Substitutions in a minibinder designed against a KaiB family protein

The target was a circadian clock KaiB family protein from Aquisalimonas lutea.

Target sequence: MSQVQSANTTLTLFVTGRAPRSERARAHLHAILREIGRDVESVREIDLLQQPLLTIEYGIFATPALLREDTADSRTILYGDLSDNASLRRFLLESDQ

Starting binder sequence: MTVIIRVEARDGLIYIYDPDGEVLHVMPASLPRVEGLDEGSSIEYEVEKSDFEFFARILRAAQ

Folding the sequences together gives this model.
């Protein structure tokens, strides 16, 4: 018997250690989440240096990367340091299903 | 220090090219869908060289 949690959108930020681009992405993401009233603690953060096989599982080819999962089969990923606020906001709000 | 990689969406696939222009990896375009990368287009990403070396090692081994 499988246990399936009813899914709201899941956000995961992929980073590689303490790379400057990854640190900028975290800061930008947290700022936008506070602005739109979402809990910054709801974002999962995965350091791919510590869990390298997740690179293959999620098809990650660069960091920083922000993964949005609406369902197990509906995954969209935004690469880069998330410095474009308009693009990040659209990405976060696009999938309210 | 950074390098540039190019990523291309073509025929339902994503092609990842290393800085020398050789195909590094190919994956389905739908898992995950890359935001901003439409079928028939490409994007260049600036990545830290150490990160590229990490990803290239993993992606090549997965082939």
């Amino acid at each position: 018997m499988s246990q399936v949690q009813s899914a709201n959108t899941t956000l995961t930020l992929f980073v590689t250690g303490r790379a400057p681009r990854s640190e900028r992405a975290r800061a930008h993401l947290h700022a936008i989440l506070r602005e739109i009233g979402r809990d910054v603690e709801s974002v999962r953060e995965i350091d791919l240096l510590q869990q390298p096989l997740l690179t293959i599982e999620y098809g990650i080819f660069a960091t920083p990367a922000l993964l949005r999962e609406d369902t197990a089969d509906s995954r969209t990923i935004l690469y880069g340091d998330l410095s474009d606020n308009a693009s990040l906001r659209r990405f976060l709000l696009e999938s309210d299903q | 220090m950074t390098v540039i990689i190019r990523v291309e969406a073509r025929d339902g696939l994503i092609y990842i090219y290393d800085p020398d222009g050789e195909v590094l990896h190919v994956m389905p375009a739908s898992l995950p869908r890359v935001e901003g990368l439409d079928e028939g287009s490409s994007i260049e990403y600036e990545v830290e060289k150490s990160d590229f070396e990490f990803f290239a090692r993993i992606l090549r081994a997965a082939q």

All structures and outcomes described here were predicted, and none was measured.

The first candidate carried D51N and F54M and was predicted to bind more weakly than the starting design. In the binder's helix, Asp51 had hydrogen-bonded to target Thr16, whereas Asn51 bonded to target Thr63. The binder's Phe54 had rested against target Thr16, Leu48, Leu49 and Pro52, but Met54 reached only Thr16. Uncovering this nonpolar patch plausibly contributed to the loss, and neither substitution was kept.

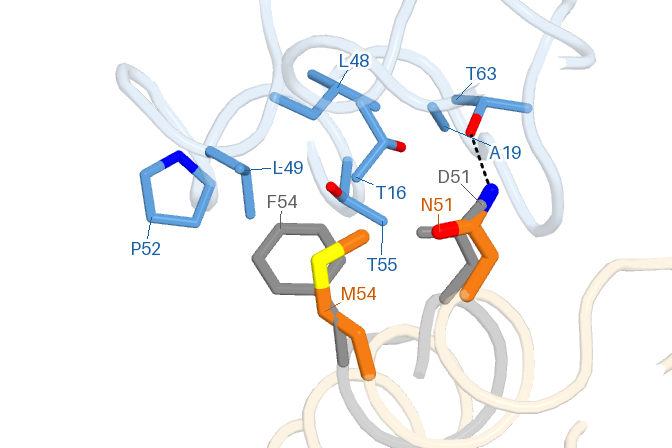
F54M and D51N, with old side chains in gray, new ones in orange, and target residues including Thr16, Leu48, Leu49 and Thr63 in blue. Dashes in these pictures mark polar contacts in a single prediction; the discussion ignores those that don't recur across predictions.

Together, P32V, D51S, F55H and I58V were predicted to destabilize the complex, so the starting design remained the running best. The binder's Val32, in a loop, lacked proline's contact with target Gly59. In its helix, Ser51 hydrogen-bonded to target Thr63 instead of Thr16, and Val58 kept isoleucine's partners. Binder His55 formed hydrogen bonds to target Thr16 and Thr55, but its polar ring may have suited target Leu48, Ile60 and Phe61 less well than phenylalanine had.

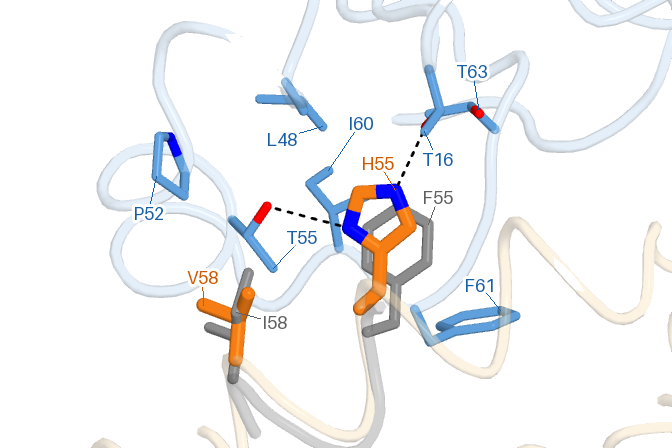
F55H and I58V beside target Thr16, Leu48, Pro52, Thr55 and Phe61.

With E35L and E46L, the design was far less likely to bind, by the model, and the pair was dropped. The binder's loop residue Glu35 had paired its backbone with target Ile77 and lain against Leu78 and Phe91, while Glu46, on its fourth strand, had formed a salt bridge with target Arg21. The leucines kept none of these interactions, and the binder shifted on the target. Either substitution could have caused the movement.

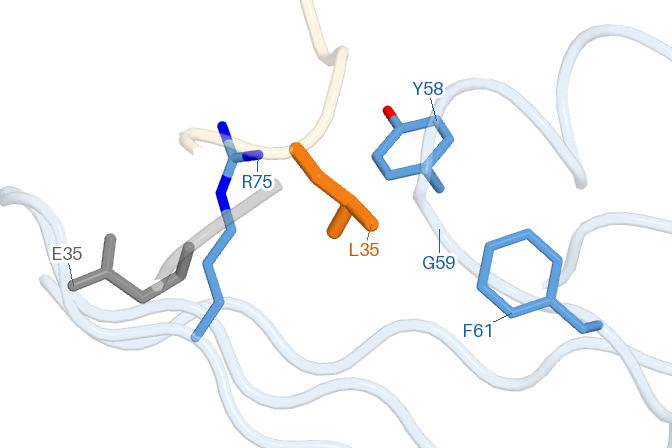
E35L, with the old binder laid onto the new pose, near target Tyr58, Gly59, Phe61 and Arg75.

The candidate with P32V and E48D was predicted to bind more tightly and became the running best. Binder Val32 exchanged proline's contact with target Gly59 for one with Thr76, while staying against Arg75 and Ile77. Valine favors an extended backbone, which may suit a loop running alongside the target chain. On the binder's fourth strand, Asp48 formed a salt bridge with target Arg21, which Glu48 had simply leaned on. The two contributions could not be separated.

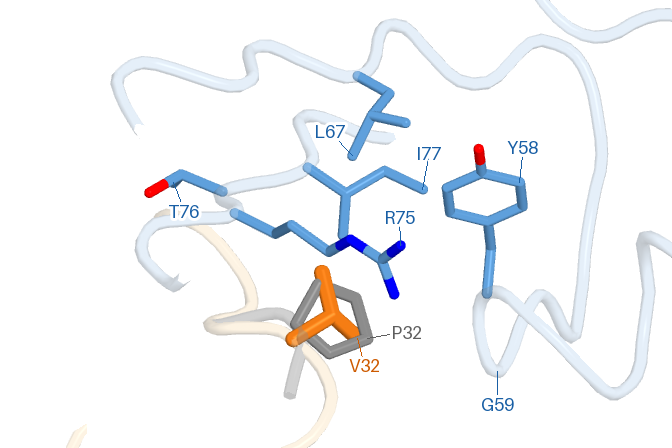
P32V beside target Gly59, Arg75, Thr76 and Ile77.

Adding E35V and D51A was predicted to stabilize the complex further, and both were carried forward. Binder Val35 preserved the backbone hydrogen bond to target Ile77 and the contacts with Leu78 and Phe91, while removing a negative charge near target Glu94, which probably relieved repulsion. Binder Ala51 met target Thr16 without the former hydrogen bond, suggesting that this bond was dispensable. Binder Glu46 gained a backbone hydrogen bond to target Arg21, although Asp48 lost its salt bridge.

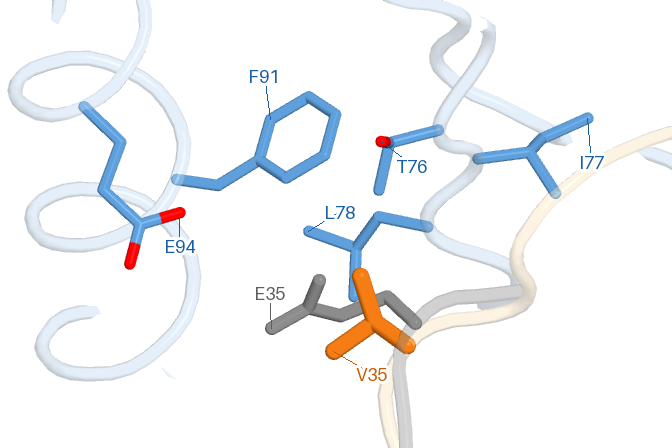
E35V beside target Ile77, Leu78, Phe91 and Glu94.

A candidate combining L31V, V47Y, F54M and F55Y was predicted to bind far more weakly and was discarded. Binder position 31 stayed peripheral, and Tyr47 gained contacts with target Ala62, Thr63 and Pro64. In the binder's helix, however, Met54 lost target Pro52, and Tyr55 gave up target Leu48, Ala62 and Thr63 while hydrogen-bonding to the backbone of Ile60 and Phe61. Accommodating the hydroxyl may have disturbed the helix, since binder Ile58 and Leu59 also lost contacts.

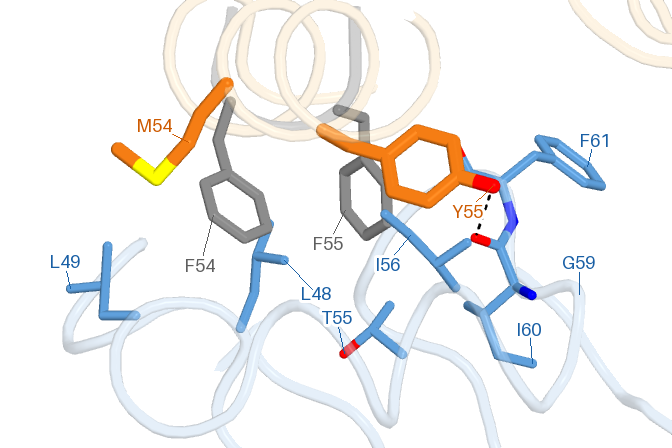
F55Y and F54M beside target Leu48, Leu49, Ile60 and Phe61.

V32G, K49V, F55L and I58V left predicted binding about the same, and the running best stood. Binder Gly32 gave up valine's contacts along target Arg75 to Ile77, and position 49 had no lasting partner before or after. Binder Leu55 retained target Leu48, Phe61 and Ala62 from phenylalanine's wider set, while Val58 traded target Thr55 for Pro52. Smaller nonpolar residues thus seemed tolerable here, though the contacts did not explain why the losses cost so little.

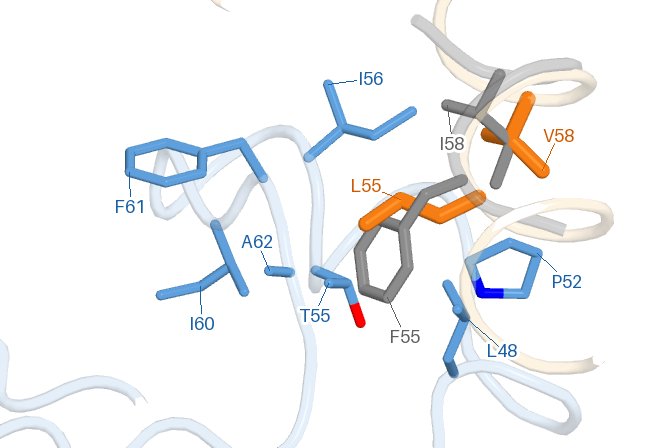
F55L and I58V beside target Leu48, Pro52, Ile56, Phe61 and Ala62.

By the model, L31E and V34Y made the design far less likely to bind, and neither was retained. In the binder's loop, Leu31 had only grazed the target, whereas Val34 had sat against target Ile77 and Tyr79. The candidate could not be placed reliably, so its contacts were unknown. Crowding by the tyrosine, or repulsion between the new glutamate and target Glu57, remained possible explanations.

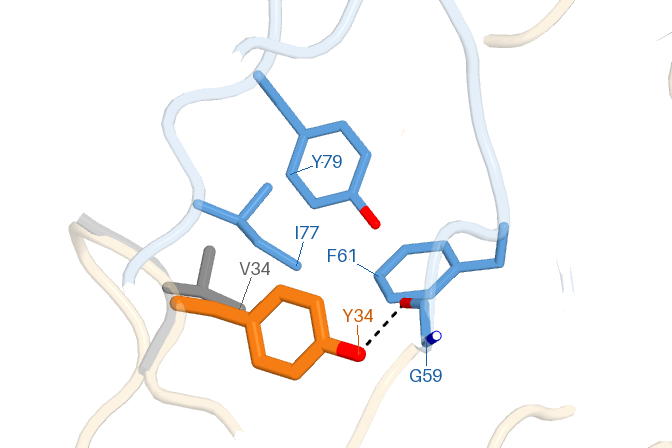
V34Y with target Gly59, Phe61, Ile77 and Tyr79.

The substitutions T2Y and M27Y were predicted to destabilize the complex and were set aside. On the binder's third strand, Met27 had lain against target Gly59 and Phe61, which Tyr27 scarcely reached. Tyr2, on its first strand, engaged target Arg21 more fully than threonine had. Binder Asp48 regained its salt bridge to that arginine, but Glu46 lost its backbone hydrogen bond and close packing there, so either site could have been responsible.

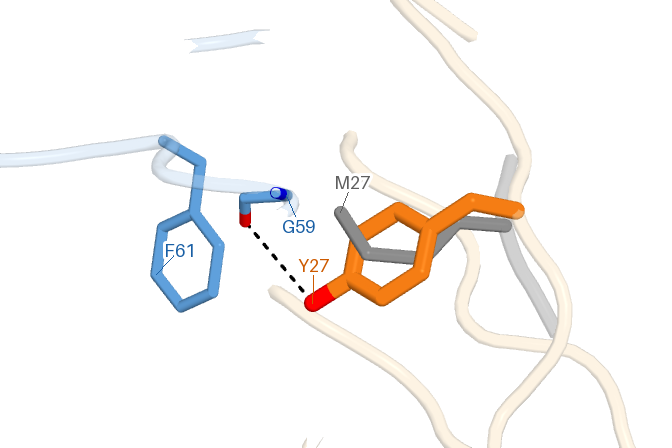
M27Y beside target Gly59 and Phe61.

Carrying V7S and M27W, the next candidate was predicted to bind more weakly than the running best and was not kept. Binder Trp27 maintained methionine's contacts with target Gly59 and Phe61. On the binder's first strand, Val7 had pressed against target Phe61, but Ser7 only brushed it. A small polar side chain probably covered this ring poorly, although a cost from tryptophan's bulk could not be excluded.

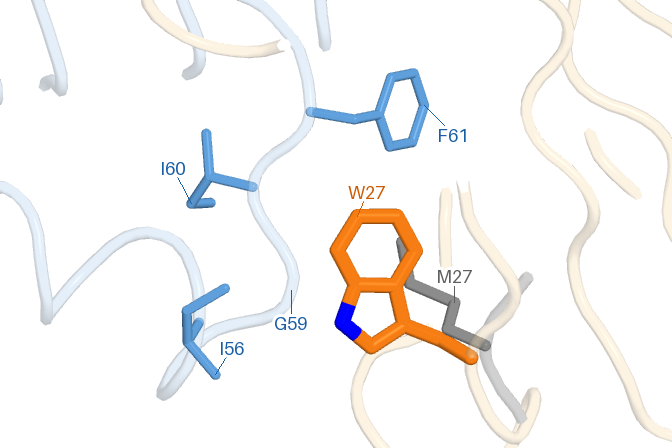
M27W beside target Ile56, Gly59, Ile60 and Phe61.

The set D48E, F54D, F55Y and A62M left the design less likely to bind, by the model, and was rejected. Binder Glu48 added a contact with target Pro20, and Met62 added one with target Leu53. However, binder Asp54 lost target Leu48 and Pro52, and Tyr55 touched only target Ile56 and Phe61. Placing a charge and a hydroxyl on this largely nonpolar surface probably outweighed the additions.

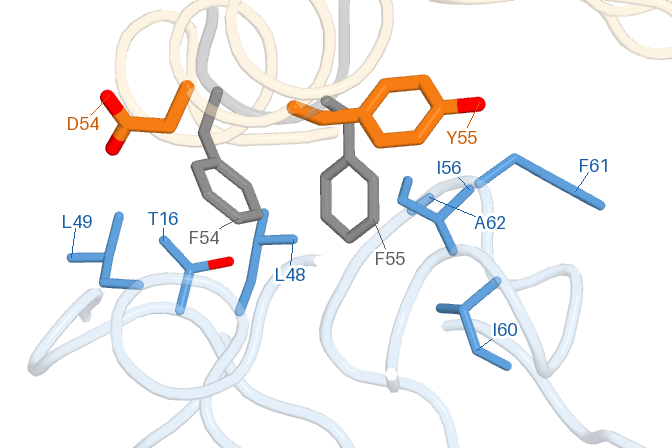
F55Y and F54D beside target Leu48, Leu49, Ile56 and Phe61.

V35L with L59R was predicted to destabilize the complex greatly, leaving the running best unchanged. Binder Leu35 kept valine's interactions and also reached target Ser87. In the binder's helix, Arg59 still touched target Phe61, as leucine had, but binder Val7 and Tyr45 lost their hold on that ring. The new charge may have disrupted the nonpolar cluster around it, although the larger residue at 35 could also have contributed.

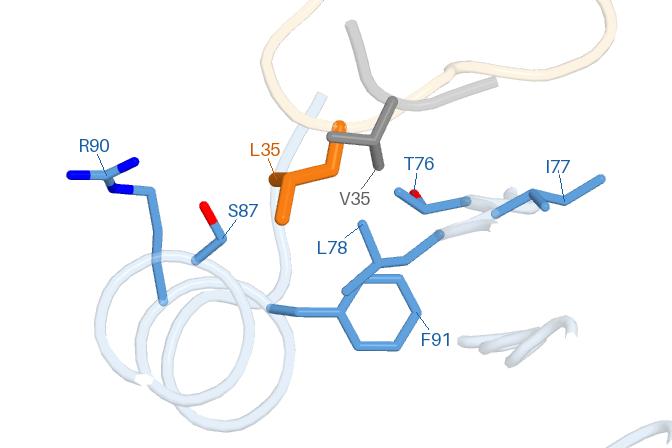
V35L beside target Ile77, Leu78, Ser87 and Phe91.

When E46W, D48H, F54E and F55Y were introduced, the design was far less likely to bind, by the model, and all were discarded. No dependable arrangement of the complex emerged, so new contacts could not be assigned. The substitutions removed the binder's acidic side chains beside target Arg21 and replaced its phenylalanines near target Leu48 with more polar residues, plausibly compromising both regions at once.

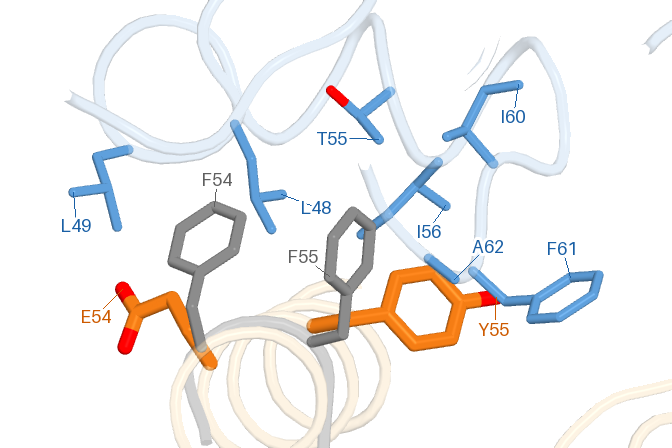
F55Y and F54E with target Leu48, Leu49, Thr55 and Phe61.

A candidate bearing V32M and E46D was predicted to bind much more weakly and was dropped. Binder Met32 reached target Leu67 in place of Thr76. Binder Asp46 kept the salt bridge to target Arg21 but lost glutamate's backbone hydrogen bond and packing, hinting that length mattered as well as charge. Elsewhere, binder Met27 parted from target Phe61, and binder Phe55 from target Ile60.

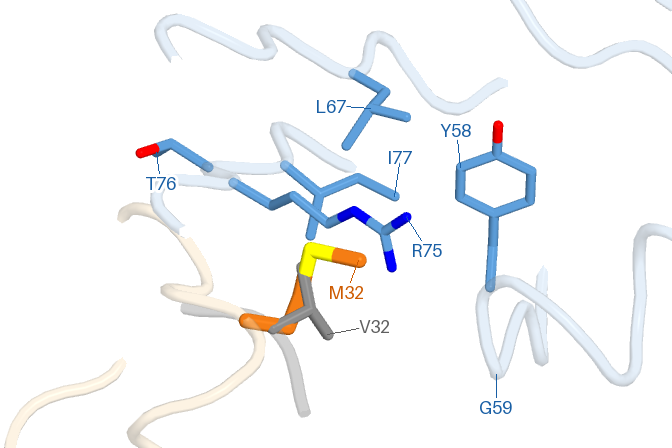
V32M beside target Leu67, Arg75, Thr76 and Ile77.

I16R, V32I, E46K and F54M were together predicted to destabilize the complex severely, and none was kept. Arg16, on the binder's second strand, stayed against target Phe61 and added a hydrogen bond to its backbone, while binder Ile32 traded target Thr76 for Leu67. Binder Lys46 remained beside target Arg21 but replaced the salt bridge with a like charge, and Met54 again lost target Pro52. Positive charges beside the target's arginine and aromatic ring were plausible liabilities, though neither was tested alone.

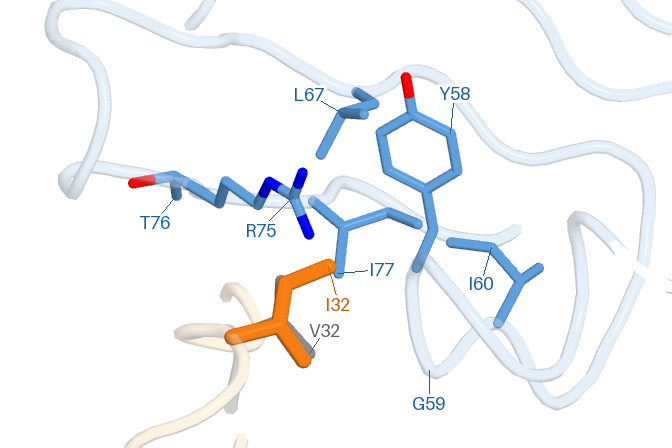
V32I beside target Leu67, Arg75, Thr76 and Ile77.

With I16V, G40D, S50E and L59F, the candidate was predicted to bind more tightly and became the running best. Binder Leu59 had contacted only target Phe61, whereas Phe59 also covered Thr55 and Ile56. Binder Val16 preserved isoleucine's contact with target Phe61, and binder Val34 returned to that ring. The binder's Glu50 settled against target Ala19, which serine had hardly reached, while position 40 still had no steady partner. Broader nonpolar packing by Phe59 offered a reasonable explanation, but its effect was not isolated.

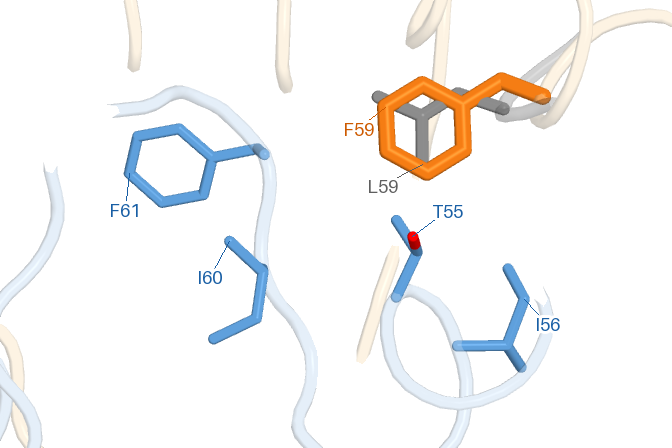
L59F beside target Thr55, Ile56, Ile60 and Phe61.

The combination of R33G, E46D, D48E and F54L was far less likely to bind, by the model, and was not adopted. Binder Gly33 kept the backbone hydrogen bonds to target Arg75 and Ile77 but lost arginine's contact with Thr76, and may have loosened the loop. Binder Asp46 retained only its backbone hydrogen bond to target Arg21, with the salt bridge passing to Glu48. In the binder's helix, Leu54 no longer reached target Leu49. These losses may have accumulated.

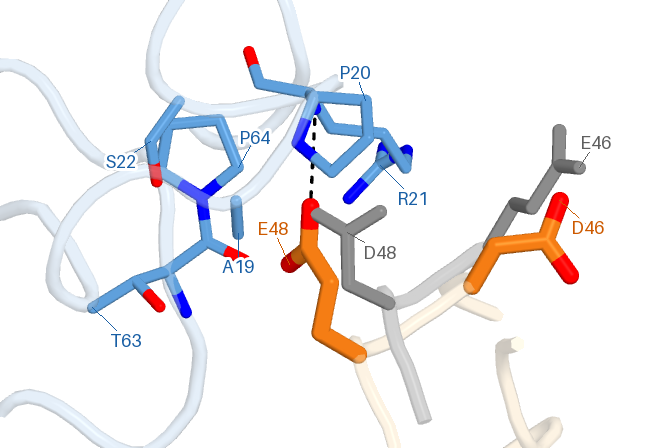
D48E and E46D beside target Ala19, Pro20, Arg21 and Ser22.

The best design overall carried I16V, P32V, E35V, G40D, E48D, S50E, D51A and L59F. It was predicted to bind far more tightly than the starting design, and its interface was modelled with confidence.

Final binder sequence: MTVIIRVEARDGLIYVYDPDGEVLHVMPASLVRVVGLDEDSSIEYEVDKEAFEFFARIFRAAQ

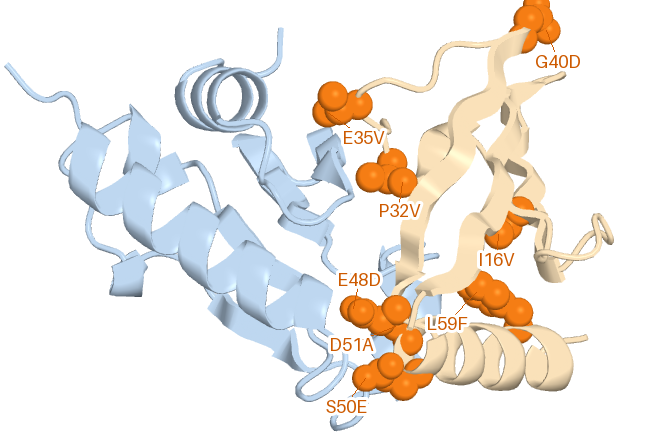
The whole final complex, with the target in pale blue, the binder in pale orange and side chains that differ from the start as orange spheres.

Because substitutions always came in groups, preferences at single positions were inferences. The predictions favored a nonpolar enclosure for target Phe61, built from binder Val7, Val16, Met27, Val34, Tyr45, Phe55 and Phe59. Along the binder's helix, they favored Phe54 over target Leu48, Leu49 and Pro52, a small Ala51 against target Thr16, and nonpolar residues at 55 and 58, where leucine and valine, respectively, were tolerated. In its loop, they favored backbone pairing of residues 33 and 35 with target Arg75 and Ile77, with a compact, uncharged valine at 35. Beside target Arg21 they favored binder Glu46, supported by Asp48.

The predictions disfavored every candidate that replaced binder Glu46 or Phe54, even conservatively. They also went against candidates with histidine or tyrosine at binder position 55, serine at 7, arginine at 16 or 59, large aromatic rings at 27 or 34, or leucine at 35. Overall, they favored preserving nonpolar packing over adding hydrogen bonds at its expense.